Minibinder substitutions against a Fusibacter B3/B4 domain protein

The target is a B3/B4 tRNA-binding domain-containing protein from Fusibacter.

Target sequence: MVDIKIDSELKSKLPEVRLGILLYEVSVAESSEALQAEMTAIFQDFKGRVAASEISKLPNVLKARAGYRALGKDPTKYRVSSEKLMRRIARGEGVDRINNIVDLSNLISVVSMNSIGTYDYDQILGPVLFTSGKASETYLNIGGQEMNLENLPILKDAHKPFGSTTADSRATAVNEATQRILMNIISFDAEDPLEAHLNYAEQLLNKYGAGKPIEKKIVA

Starting binder sequence: MAELVFKLLDGRSKFSEKELKEVIKEATAENKKTDDPDEKDELNYIIELAKFRLKIKKVEKQR

All structures and binding effects described here are computed predictions, and none has been measured.

The R12E mutant is predicted to keep the affinity of the starting design. The substitution reverses a charge in a binder loop, but neither version settles into a reliable pose on the target, so there are no contacts to compare. The starting sequence remains the working design.

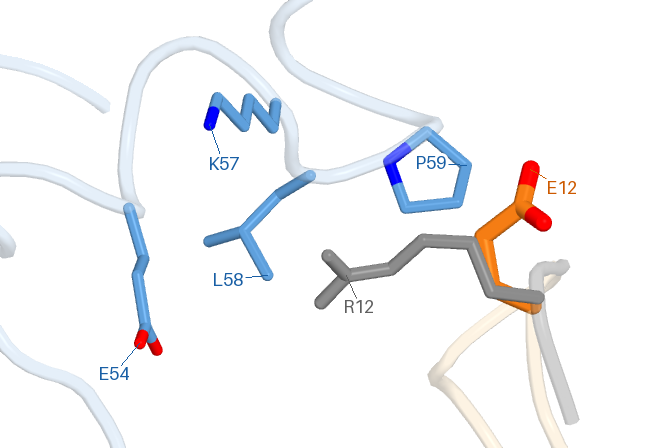
R12E near target E54, K57, L58 and P59, with the old side chain in gray, the new one in orange and target residues in blue. Here and below, any dashes link polar atoms that lie close in one sampled model; the text counts only contacts that most of the models share.

After R12H, the binder is predicted to bind more loosely. Histidine is shorter than arginine and mostly uncharged, but the pose is still uncertain and the cause cannot be traced. R12 stays.

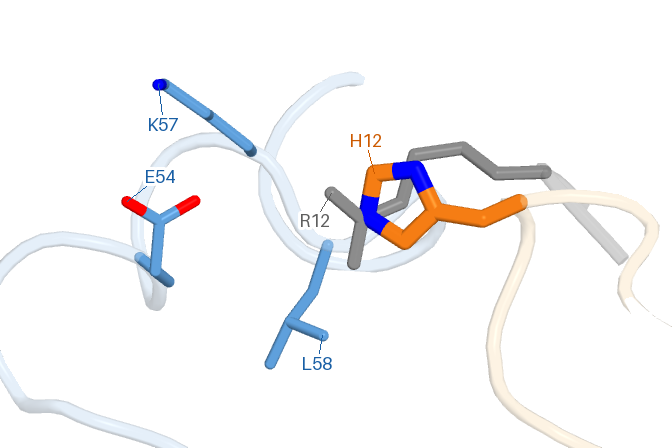
R12H near target E54, K57 and L58.

The N44L/R53H mutant is modelled as binding less tightly than the working design. Both substitutions lie in the binder's third helix. With no dependable pose before or after, neither can be singled out, and both are dropped.

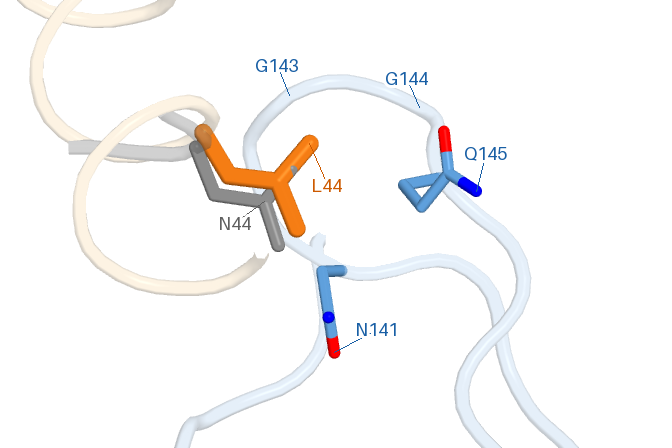
N44L near target N141, G143, G144 and Q145, with the old binder laid onto the new pose.

Given L49M, predicted binding stays level. One hydrophobic side chain replaces another in the third helix, and the binder's placement remains unresolved. L49 stays.

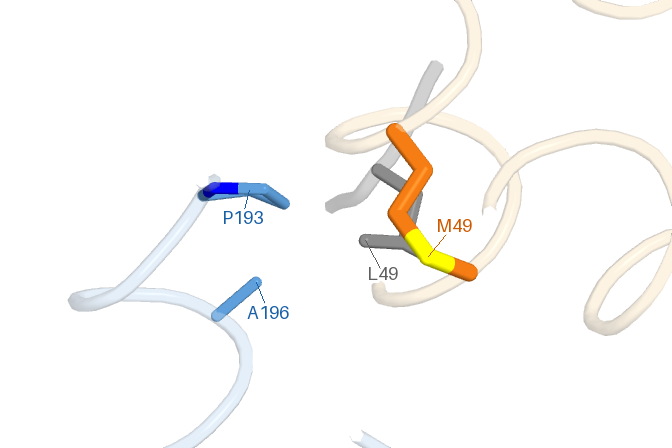
L49M near target P193 and A196.

The G11R mutant is predicted to bind the target far better, and a well-defined pose appears. Where the binder loop had no side chain, R11 lies against target P59, forms a salt bridge with D189, and hydrogen bonds to N60 and the backbone of E191. A long, positively charged side chain suits this acidic target loop and probably anchors the binder. G11R enters the working design.

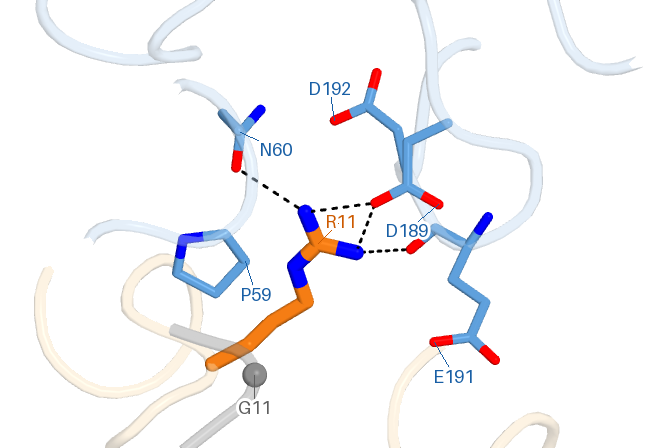
G11R with target P59, N60, D189, E191 and D192.

One would expect the E3I mutant to bind much more weakly than the working design. E3, in the binder's first helix, rests against target R49 and forms a salt bridge with it. Isoleucine cannot pair with that charge, which may be why the pose becomes uncertain again. E3 is retained.

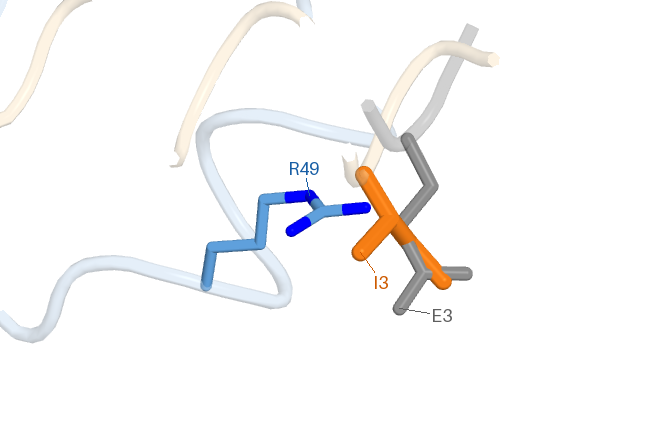
E3I with target R49.

The D38S mutant is expected to gain affinity. In the binder's third helix, D38 forms a salt bridge with target K207, whereas S38 hydrogen bonds to both K207 and target E38. A neutral hydroxyl plausibly fits between these opposite charges better than an acid does. Binder D41 takes over the salt bridge to K207, and binder N44 gains a hydrogen bond to target Q203. Binder F6 loses contact with target I42 and D45, and binder R12 loses its salt bridge to target E54. D38S is carried forward.

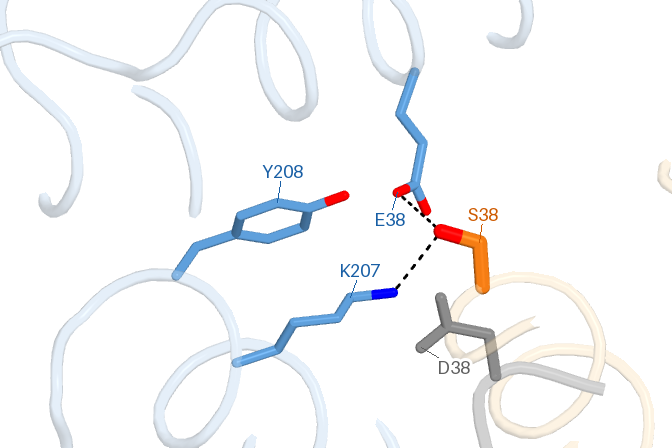
D38S with target E38, K207 and Y208.

After A2V/L49Y, the binder is predicted to bind far more loosely. Beforehand, binder A2 sits against target D45 and binder L49 against target P193; afterward there is no reliable pose. Both replacements are bulkier and could crowd the interface, but either might be responsible. Neither is kept.

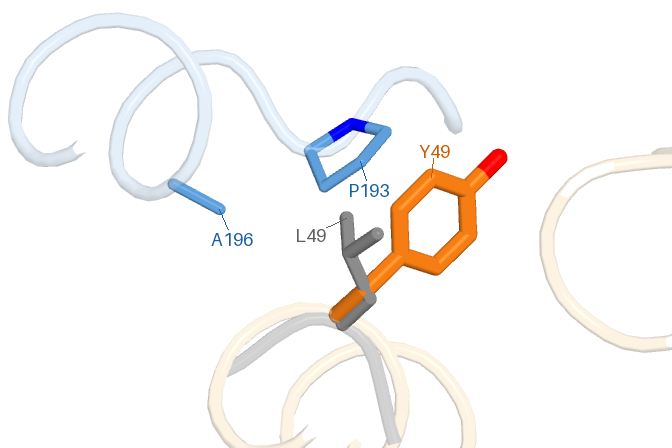
L49Y with target P193 and A196.

The N44T mutant is modelled as binding less tightly than the working design. Binder N44 hydrogen bonds to target Q203, which the shorter threonine only grazes. That loss may contribute, as may the poorer fit of a β-branched residue in a helix. N44 stays.

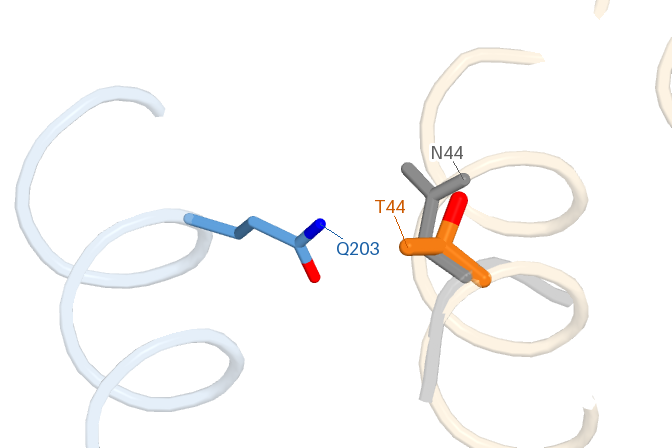
N44T with target Q203.

Given F6G, predicted binding drops sharply. The F6 ring, on the binder's first helix, lies against target F46 and R49, while glycine keeps only a glancing contact with R49. Binder R12 also comes away from target P59. Glycine probably both empties a packing site and loosens the helix, and easing a like-charge approach between binder E60 and target E191 does not compensate. F6 is retained.

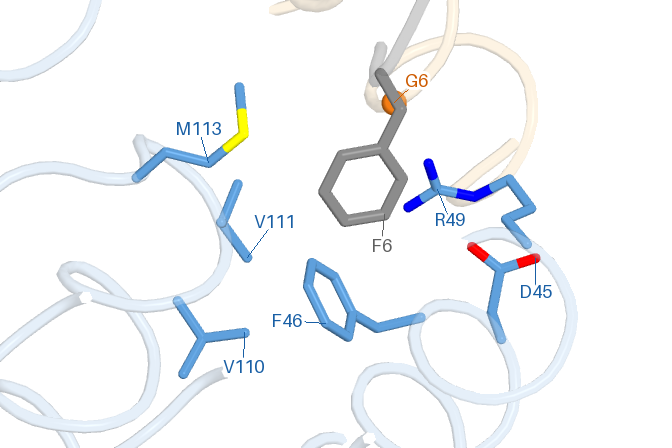
F6G with target D45, F46, R49, V110, V111 and M113.

The L4I mutant is predicted to bind the target better. Neither side chain at this position in the first helix makes a lasting contact with the target, although binder M1 now rests on target V111. The effect is presumably indirect, and the contacts do not fully explain it. L4I joins the working design.

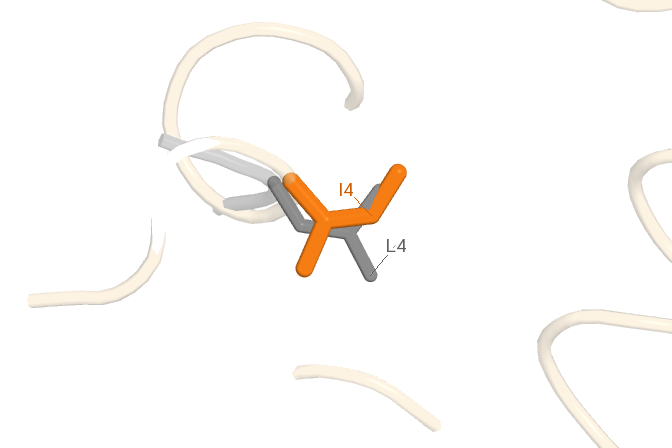
L4I, with no target residue close enough to be drawn.

One would expect the E42M mutant to bind more tightly than the working design. E42, in the binder's third helix, has no stable target partner, whereas M42 nestles against target I42 and Y200. A flexible nonpolar side chain likely suits that hydrophobic surface better than a carboxylate. Binder A2 also settles against target I42 and D45, with a backbone hydrogen bond to D45. Meanwhile binder M1, E3 and R12 lose their packing against target V111, R49 and P59, respectively. E42M is kept.

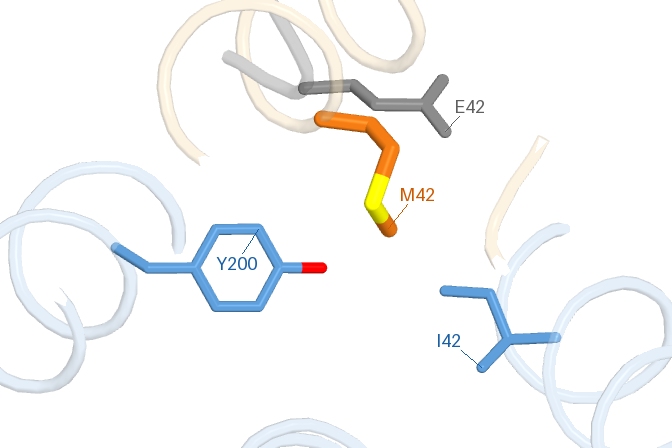
E42M with target I42 and Y200.

The K7M mutant is expected to keep the affinity of the working design. Lysine and methionine both lie along target R49 from the binder's first helix, suggesting that this contact depends on the aliphatic chain more than the charge. The hydrogen bond from binder N44 to target Q203 disappears at no evident cost, so that bond alone may not explain the N44T result. K7 stays.

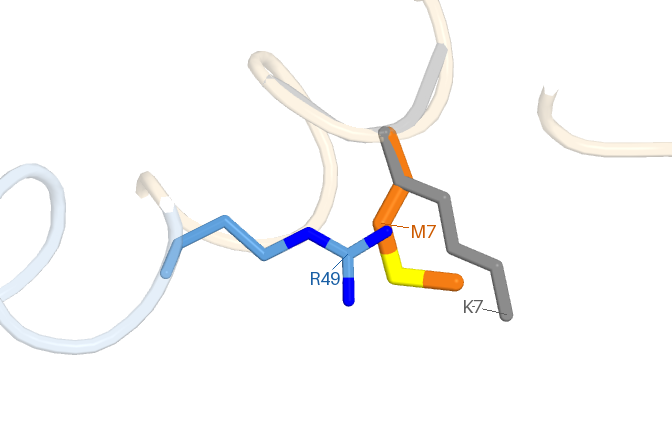
K7M with target R49.

After M1S/L9N, the binder is predicted to bind more tightly. At the binder's N-terminus, M1 makes a backbone hydrogen bond to target D45, which S1 only brushes. In the first helix, L9 contacts target S112, M113 and P193, while N9 instead hydrogen bonds to the backbone of target V111. Binder F6 gains packing with target I42 and V110, and binder D10 with target L58. Binder M42 leaves target Y200, and the bond from binder N44 to target Q203 is lost. The smaller residues may let the first helix seat more closely, but their contributions cannot be separated. Both are carried forward.

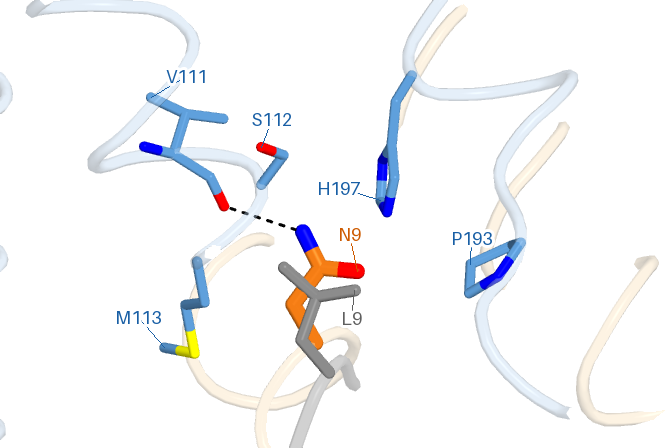
L9N with target V111, S112, M113, P193 and H197.

The I56K mutant is modelled as binding about as tightly as the working design. I56, in the binder's third helix, has no persistent target contact. K56 forms a salt bridge with target E191, and binder N44 regains its bond to target Q203. These bring no net benefit, perhaps because exposed polar groups give up favorable contacts with water to pair. I56 stays.

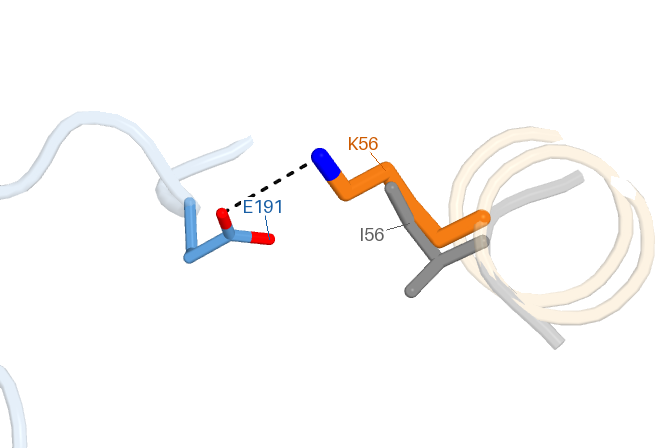
I56K with target E191.

The best design overall is M1S/L4I/L9N/G11R/D38S/E42M, which has a confidently modelled interface and is predicted to bind far better than the start.

Final binder sequence: SAEIVFKLNDRRSKFSEKELKEVIKEATAENKKTDDPSEKDMLNYIIELAKFRLKIKKVEKQR

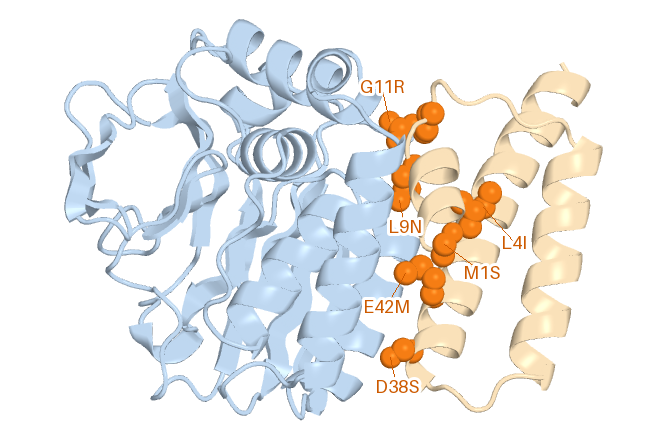
The final complex, with the target in pale blue, the binder in pale orange and side chains that differ from the start as orange spheres.

The predictions favor a binder with a hydrophobic center and well-matched charges around it. At the center, binder position 6 calls for a large side chain such as phenylalanine, against target I42, F46, V110, V111 and M113. Position 42 favors a nonpolar residue such as methionine, against target I42. Binder Y45, L49 and F52 extend the packing over the target's E191 to Y200 stretch, although Y45 and F52 are untested.

Around this center, the clearest predicted gain comes from arginine at binder position 11, which pairs with target D189 and D192 in the final model. In the same loop, binder D10 pairs with target R49, and binder R12 with target E54. Position 38 favors a small, neutral hydrogen-bonding residue for target E38, K207 and Y208, with binder D41 supplying the charge for K207. Isoleucine at position 4 appears to help indirectly, and S1 and N9 are supported only as a pair.

The predictions argue against removing the F6 side chain, replacing E3 with isoleucine, enlarging A2 and L49 together, and placing threonine at position 44 or, in the starting background, histidine at 12. An extra salt bridge at the edge, as with binder K56, does not by itself raise predicted affinity.